User: The target is a nuclear transport factor 2 family protein from Actinomycetes.

Target sequence: MNLEERVLRLEAAELARGLLNTYSHVLDDPRPETVAALFAEDAVLTTPSASVRGRAEIQAWYEKAFAADPSRKRHFLVHPRVTWLGDFRVRVESSFLFTGRADRRSVIGWGDYDDVIAVGGEPKFVRKDIVPSLATDLAAGWAL

Starting minibinder: RKLMSREEMVEYLKKKLKEYAEEYKDDGDGELTDEDIDEIAESIPAVMIFFYFGFFFFDDDDDDDDDDEEENERLQNFLRNLIENYQNR

Computed backbone of the complex, before any changes:
């Protein structure tokens, strides 16, 4: 692998991690249009209950998600693993931890992201797969 | 369909936990009481319920079990995990 290819792959990895960090910041001041802008126009968002194609449909999904749980949250990106896919695309496997606050409730949870990110221009999600694992009210916890 | 409140989402989760527990009560685990189901469901943040049941925000049709088998398996695994975590406390 020549020097130019090495630099390109390093830069792609940094841009991809940067997009994930931006995603976490945007989720913590949640506006559906700002989150959707991080996706390519024909991107796919997948969750346990939905597979949503297109930036407009993804925006609608986030609007519903934010309305369903308006608690104030903080998201923490954890241990991203970047794989070069070629054609200015990378796969990033990572975890997230979140804390949340609402009236009389404190919550914590985690899950996994599995993303494909295009880095040939401004970095954009081409595919985002979100699989939440566990979450609880801290008053209850898992050790009830 | 309109967006459910947290309380409505929790009640829906209780219904699904009861259905799961009845279907699998012969697996050798003890029976869950209504109080057990309340404790499990009320500890779950609304965003988690939305991630697993968000499809019911879009449709006022009945619960149709002819949906994607992969989604049903994810739902069953989610319910099973909630119960197992509770029972192993």
């Amino acid at each position: 692998m020549n020097l130019e290819e090495r630099v390109l792959r390093l830069e792609a990895a940094e841009l991809a991690r940067g997009l994930l960090n931006t995603y976490s910041h945007v989720l913590d001041d949640p506006r559906p249009e700002t989150v959707a802008a991080l996706f390519a126009e024909d991107a796919v968002l997948t969750t346990p209950s939905a597979s949503v194609r297109g930036r407009a449909e993804i925006q609608a999904w986030y609007e519903k998600a934010f309305a369903a749980d308006p608690s104030r949250k903080r998201h923490f990106l954890v241990h991203p693993r970047v794989t070069w896919l070629g054609d200015f695309r990378v796969r990033v496997e990572s975890s997230f931890l979140f804390t949340g606050r609402a009236d009389r409730r404190s919550v914590i949870g985690w899950g996994d992201y599995d993303d494909v990110i295009a880095v040939g221009g401004e970095p954009k999600f081409v595919r985002k797969d979100i699989v939440p694992s566990l979450a609880t009210d801290l008053a209850a916890g898992w050790a009830l | 369909r309109k967006l459910m409140s947290r309380e409505e989402m929790v009640e829906y989760l209780k219904k699904k936990l009861k259905e799961y527990a009845e279907e699998y009560k012969d697996d050798g685990d003890g029976e869950l009481t209504d109080e057990d189901i309340d404790e499990i469901a009320e500890s779950i943040p609304a965003v988690m319920i939305f991630f697993y049941f968000g499809f019911f925000f879009f449709d006022d049709d009945d619960d149709d079990d002819d949906d994607d088998e992969e989604e049903n398996e994810r739902l069953q695994n989610f319910l099973r995990n909630l119960i197992e975590n509770y029972q192993n406390r």

Expert: Every structure and binding effect here is computed rather than measured, reflecting how a structure prediction model judges the interface.

User: The first round swaps binder phenylalanine 51 to leucine and glutamate 69 to aspartate. Phe51 packs against target Thr47, Trp61, Ile130 and Pro132, with backbone hydrogen bonds to Ser49; Glu69 has no steady contact. What happens?

Expert: Computed binding drops sharply, so the starting binder remains the working design. The model cannot place the variant confidently, leaving no contacts to show which swap matters.

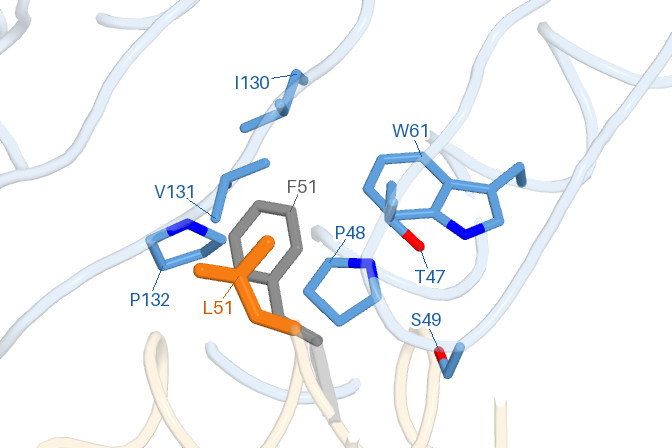
Phenylalanine 51 to leucine, overlaid on the earlier pose near target Thr47, Trp61 and Pro132, with the old side chain gray, the new orange and target residues blue. Here and below, any dashes link polar atoms that lie close in one sampled model; the description keeps to bonds found in a majority of the models.

User: What about alanine 46 to serine and glutamate 71 to isoleucine? They touch target Asp69 and Ser49, respectively.

Expert: The pair is predicted to improve binding and becomes the working design. Both keep their partners, so the contacts don't explain the gain. A small hydroxyl may suit the neighboring aspartate, or losing Glu71's charge may help.

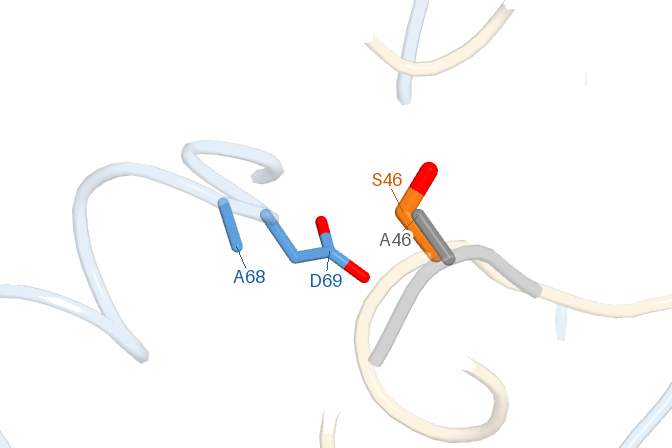
Alanine 46 to serine beside target Ala68 and Asp69.

User: Try tyrosine 52 to isoleucine with phenylalanine 58 to methionine. Tyr52 lies against target Pro48 and Pro132, hydrogen bonding to the latter's backbone; Phe58 meets target Lys64.

Expert: This variant is far less likely to bind, by the model, and is discarded. No reliable pose emerges. Aromatic rings stack well on prolines and lysine chains, so losing either could be costly.

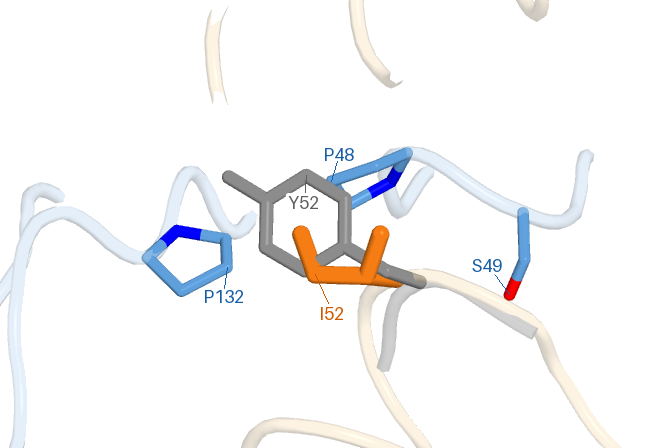
Tyrosine 52 to isoleucine near target Pro48 and Pro132.

User: And arginine 6 to serine with glycine 54 to alanine? Arg6 rests against the similarly charged target Arg105, while Gly54 grazes target Ser49.

Expert: Computed binding falls steeply, and neither is kept. The binder sits differently, with Ser6 brushing target Ala68 and Ala54 making a backbone hydrogen bond to Ser49. Arg6's packing may outweigh its charge repulsion, or the loop may need glycine's flexibility.

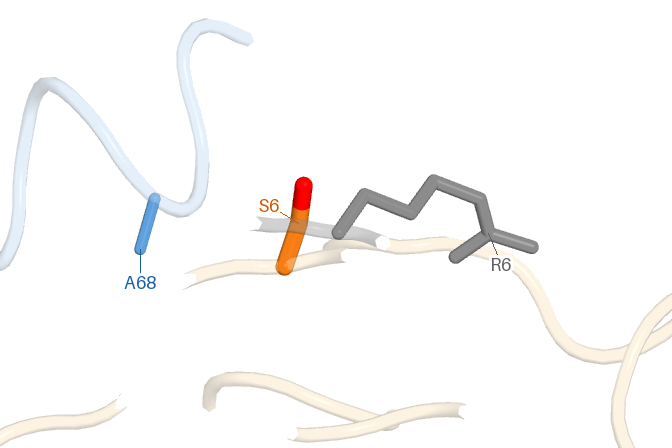
Arginine 6 to serine near target Ala68, with the old binder overlaid on the new pose.

User: Next come proline 45 to methionine and tyrosine 52 to arginine. Pro45 nestles against target Val107, Ala135 and Thr136, and Tyr52 against the two target prolines.

Expert: They are predicted to impair binding severely, so the working design stands. The placement becomes uncertain. Methionine may loosen the approach to the binder's third helix, while arginine brings charge to a nonpolar patch.

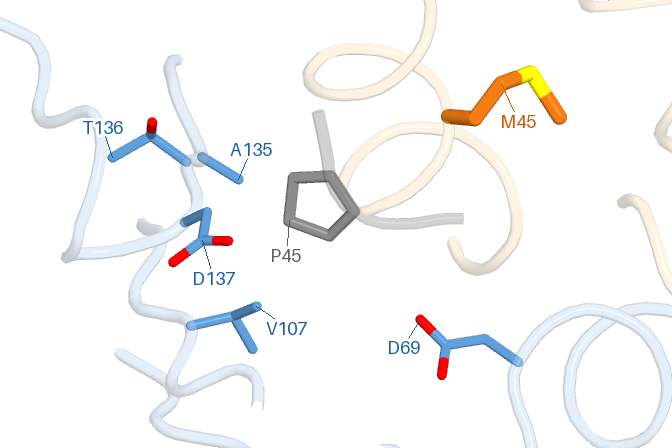
Proline 45 to methionine, overlaid on the earlier pose near target Val107, Ala135 and Thr136.

User: Suppose we swap phenylalanine 51 to tyrosine, phenylalanine 55 to glutamate, phenylalanine 58 to tyrosine and isoleucine 71 to valine. Phe51 occupies the target's Trp61 patch, Phe55 skims Ser49, Phe58 touches Lys64 and Ile71 touches Ser49.

Expert: Computed binding is essentially unchanged, and none carries forward. Tyr51 retains the same packing partners, Glu55 meets target Ser49 and Ala50, and Val71 grazes target Pro48. Tyr58 loses steady contact, and binder Leu3 leaves target Ala68. The patch seems to tolerate a hydroxyl, though gains and losses could cancel.

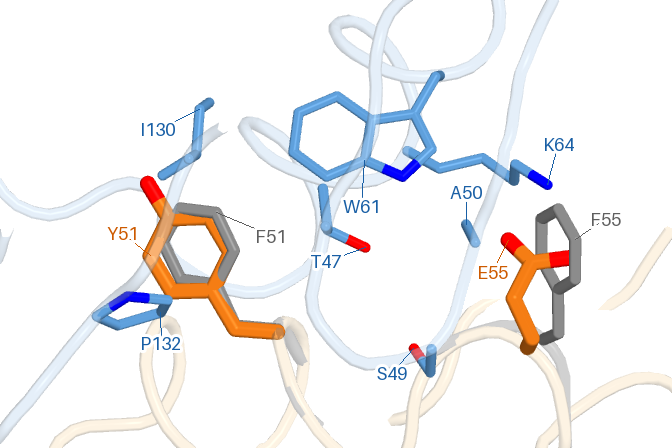
Phenylalanine 51 to tyrosine and phenylalanine 55 to glutamate near target Ser49, Ala50 and Trp61.

User: How about lysine 18 to arginine with phenylalanine 51 to leucine? Lys18 has no steady partner; Phe51 is on the Trp61 patch.

Expert: The model finds binding about equally likely, so the working design stays. Arg18 remains uninvolved. Leu51 loses target Ile130 but keeps Thr47, Trp61, Pro132 and the Ser49 bonds. Binder Leu3 and Arg6 lose packing on target Ala68 and Arg105. Apparently position 51 can do without a ring.

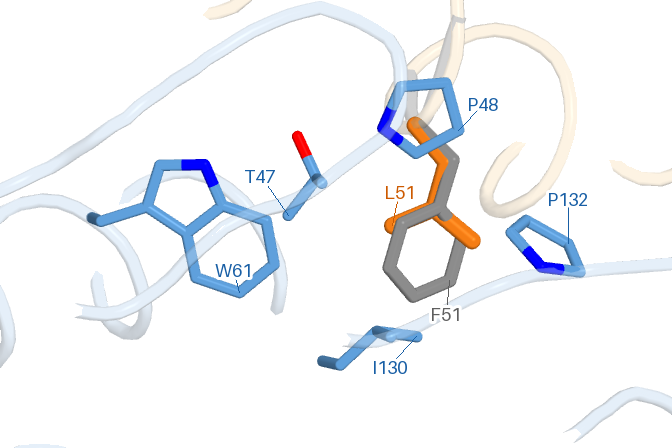
Phenylalanine 51 to leucine near target Trp61, Ile130 and Pro132.

User: Now take methionine 9 to valine, proline 45 to leucine, methionine 48 to tyrosine and arginine 89 to phenylalanine. On the target, Met9 touches Ala68, Pro45 the Val107 patch, Met48 Pro132, Leu134 and Ala135, and Arg89 Leu144.

Expert: Binding becomes much less likely, by the model, and all four are dropped. There is no trustworthy pose. Bulkier residues at 45 and 48 might crowd the target's strands, but no swap is isolated.

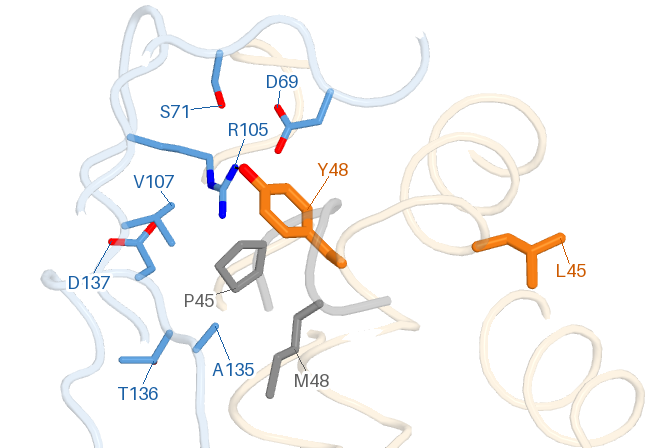
Methionine 48 to tyrosine and proline 45 to leucine near target Val107, Ala135 and Thr136.

User: What follows from valine 47 to phenylalanine and phenylalanine 51 to tyrosine? Val47 contacts target Asp69, Lys73 and Phe98, with a backbone hydrogen bond to Asp69; Phe51 adjoins target Trp61.

Expert: Computed binding goes down, and the pair is set aside. Tyr51 preserves its contacts, Phe47 adds target Pro132 and Ala135, and binder Arg89 gains target Ala143. Since Tyr51 was tolerated earlier, Phe47 is the likelier cause, perhaps being too large despite touching more.

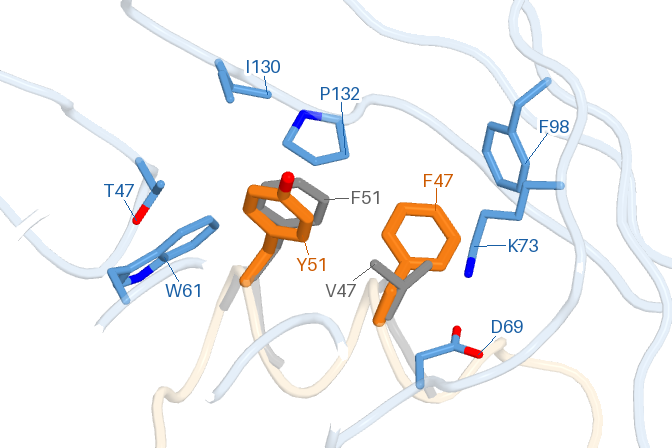
Phenylalanine 51 to tyrosine and valine 47 to phenylalanine near target Trp61, Lys73 and Phe98.

User: Consider arginine 6 to serine, serine 43 to arginine, phenylalanine 51 to isoleucine and tyrosine 52 to phenylalanine. On the target, Arg6 meets Arg105, Ser43 bonds backbone to backbone with Asp137, Phe51 touches Trp61, and Tyr52 touches Pro48 and Pro132.

Expert: A large loss of binding is predicted, so nothing is adopted. The model settles on no dependable arrangement. Losing Arg6's packing or Tyr52's hydroxyl could contribute, as could the other swaps.

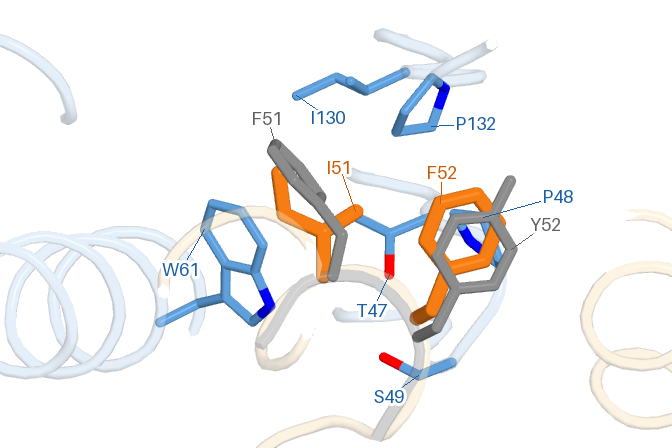
Phenylalanine 51 to isoleucine and tyrosine 52 to phenylalanine near target Pro48, Trp61 and Pro132.

User: And leucine 3 to valine, methionine 9 to glutamate, isoleucine 44 to phenylalanine and valine 47 to isoleucine? On the target, Leu3 covers Ala67 and Ala68, Met9 touches Ala68, Ile44 brushes Ala135, and Val47 sits by Phe98.

Expert: Computed binding plunges, leaving the working design in place. Without a credible pose the cause is unclear, though glutamate seems a poor partner for nonpolar Ala68.

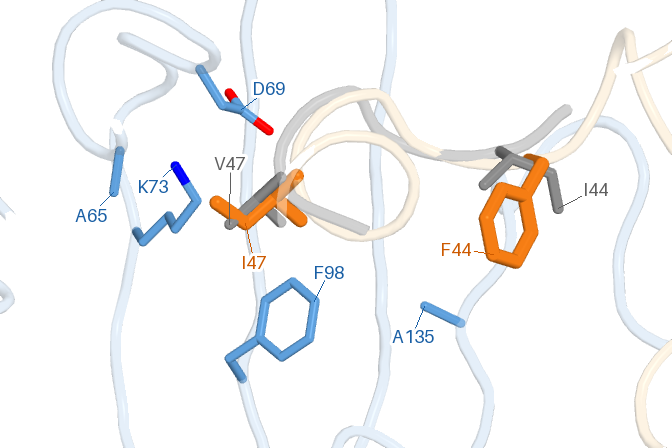
Valine 47 to isoleucine and isoleucine 44 to phenylalanine near target Phe98 and Ala135.

User: What of serine 46 to histidine and phenylalanine 50 to leucine? Ser46 touches target Asp69; Phe50 spans target Trp61, Lys64, Ala65 and Ala68.

Expert: These are predicted to impair binding heavily and are not retained. Docking is uncertain. Leucine may cover too little of that target helix, or histidine may overfill a spot that accepts alanine and serine.

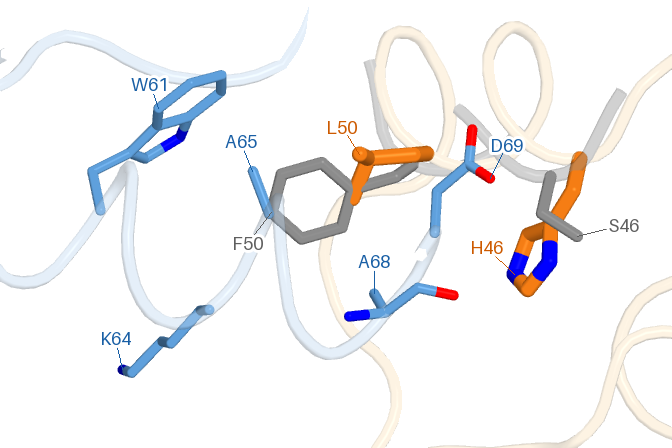
Phenylalanine 50 to leucine and serine 46 to histidine near target Trp61, Lys64 and Asp69.

User: Try valine 47 to isoleucine with arginine 74 to asparagine. Val47 contacts target Asp69, Lys73 and Phe98; Arg74 leans on target Pro48 and hydrogen bonds to its backbone.

Expert: Computed binding goes up, making this the working design. Ile47 keeps valine's contacts and adds target Ala65, and Asn74 preserves both Pro48 interactions, while binder Leu3 loses target Ala68. One extra carbon may fill the site without phenylalanine's bulk, though the shorter, neutral Asn74 could equally be responsible.

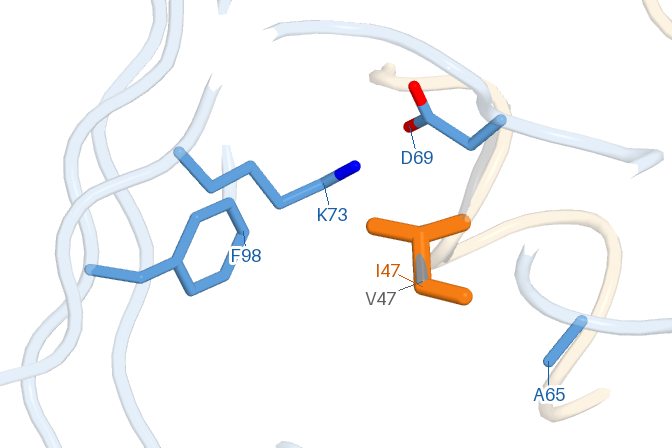
Valine 47 to isoleucine among target Ala65, Asp69, Lys73 and Phe98.

User: What about leucine 3 to proline with phenylalanine 51 to leucine? Leu3 touches target Ala67, and Phe51 the Trp61 patch.

Expert: By the model, this binder is far less likely to bind, and it is passed over. Its position is unresolved. Leu51 was tolerated before, so suspicion falls on proline, which constrains the backbone and has less reach.

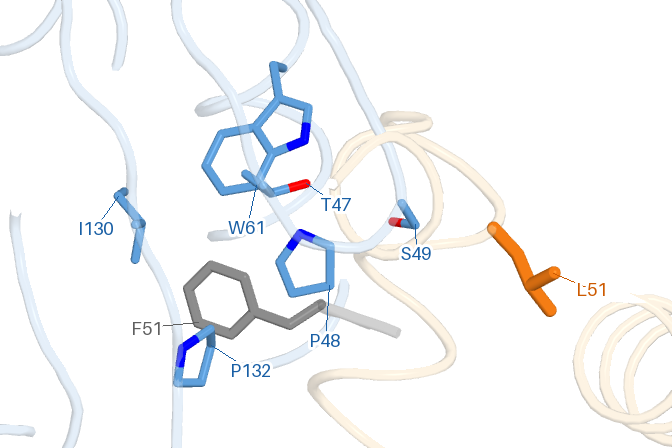
Phenylalanine 51 to leucine, overlaid on the earlier pose near target Thr47, Trp61 and Pro132.

User: And methionine 9 to glutamine with phenylalanine 51 to leucine? Met9 rests on target Ala68, with Phe51 placed as before.

Expert: Predicted binding suffers badly, so the working design holds. No convincing complex forms. Valine, glutamate and glutamine at 9 all accompany large losses, suggesting a need for a long nonpolar chain, although none is tested alone.

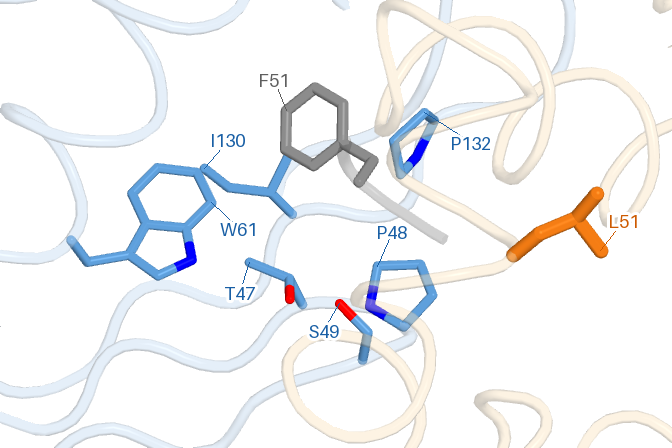
Phenylalanine 51 to leucine, laid onto the earlier pose beside target Trp61 and Ile130.

User: Take glutamate 8 to glutamine, phenylalanine 51 to leucine, phenylalanine 55 to aspartate and phenylalanine 57 to leucine. Glu8 and Phe57 lack steady contacts, Phe51 occupies the Trp61 patch, and Phe55 touches target Ser49.

Expert: The set is predicted to improve binding and becomes the working design. Asp55 forms a salt bridge with target Lys64, Leu51 gives up only target Ile130, and Gln8 and Leu57 stay uninvolved. Binder Leu3 regains target Ala68, while Tyr52 loses its hydrogen bond and Ile71 leaves target Ser49. The charge pair plausibly helps, but cannot take sole credit.

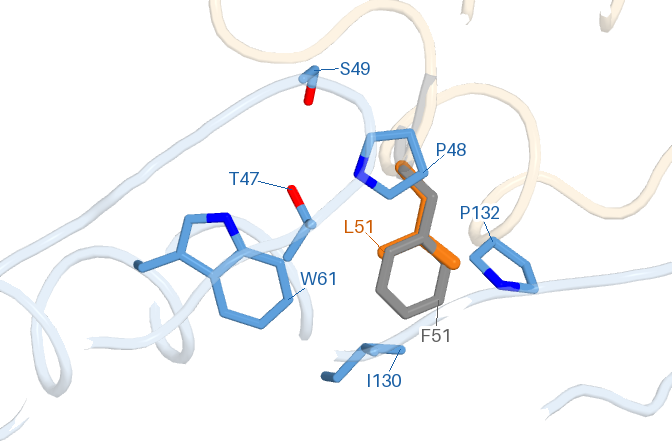
Phenylalanine 51 to leucine near target Thr47, Ser49, Trp61 and Pro132.

User: How do serine 43 to tyrosine and glycine 54 to tyrosine fare? Ser43 has its backbone bond with target Asp137, and Gly54 just reaches target Ser49.

Expert: Computed binding declines, and both are left out. Tyr43 keeps the bond and packs against target Asp137 and Ala140. Tyr54 contacts target Ala50, Trp61 and Lys64, hydrogen bonding to Ser49 and Lys64, and binder Ile71 returns to Ser49. However, Asp55's salt bridge disappears, perhaps because a side chain at 54 reshapes the loop.

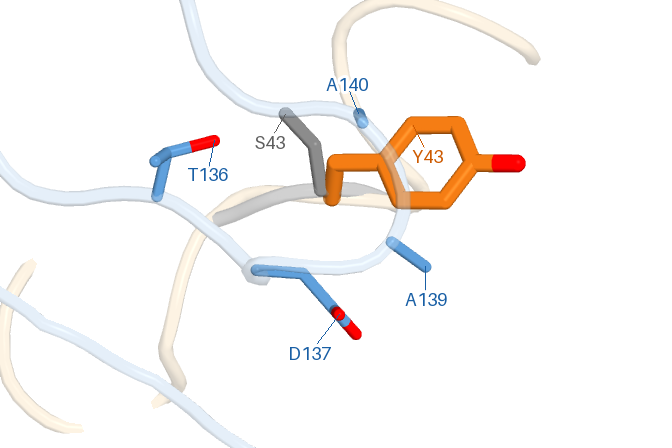
Serine 43 to tyrosine near target Asp137 and Ala140.

User: Which design comes out best, and what does this target want?

Expert: The best carries Gln8, Ser46, Ile47, Leu51, Asp55, Leu57, Ile71 and Asn74. It is far more likely to bind than the start, by the model, with a confidently predicted interface.

Final sequence: RKLMSREQMVEYLKKKLKEYAEEYKDDGDGELTDEDIDEIAESIPSIMIFLYFGDFLFDDDDDDDDDDEEINENLQNFLRNLIENYQNR

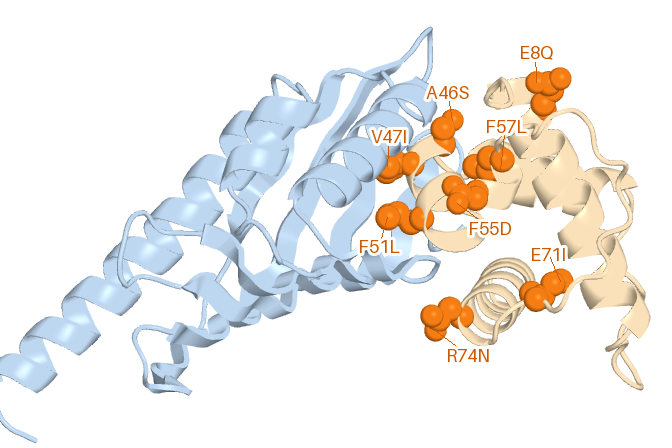
The final complex, with the target pale blue, the binder pale orange and side chains differing from the start as orange spheres.

The predictions favor a largely nonpolar core around the binder's third helix: rigid Pro45 against target Val107, a small residue at 46, a medium branched one at 47 beside target Phe98, and Met48 along target Pro132, Leu134 and Ala135. They also favor aromatic Phe50 against the target's Trp61 helix and Tyr52 against its two prolines. Position 51 can take leucine, phenylalanine or tyrosine, though leucine's outcome varies with the accompanying swaps.

Around that core, they favor binder Leu3 and Met9 on the target's Ala67 and Ala68 patch, Asp55 pairing with target Lys64, and Asn74 bonding to target Pro48. Backbone bonds link binder positions 43, 47 and 51 to target Asp137, Asp69 and Ser49.

They argue against replacing binder Met9, Pro45, Tyr52 or Gly54, shortening Arg6, and placing bulky residues at 43, 46 or 47. Because every round combines swaps, these preferences are inferences, and extra contacts alone do not guarantee better predicted binding.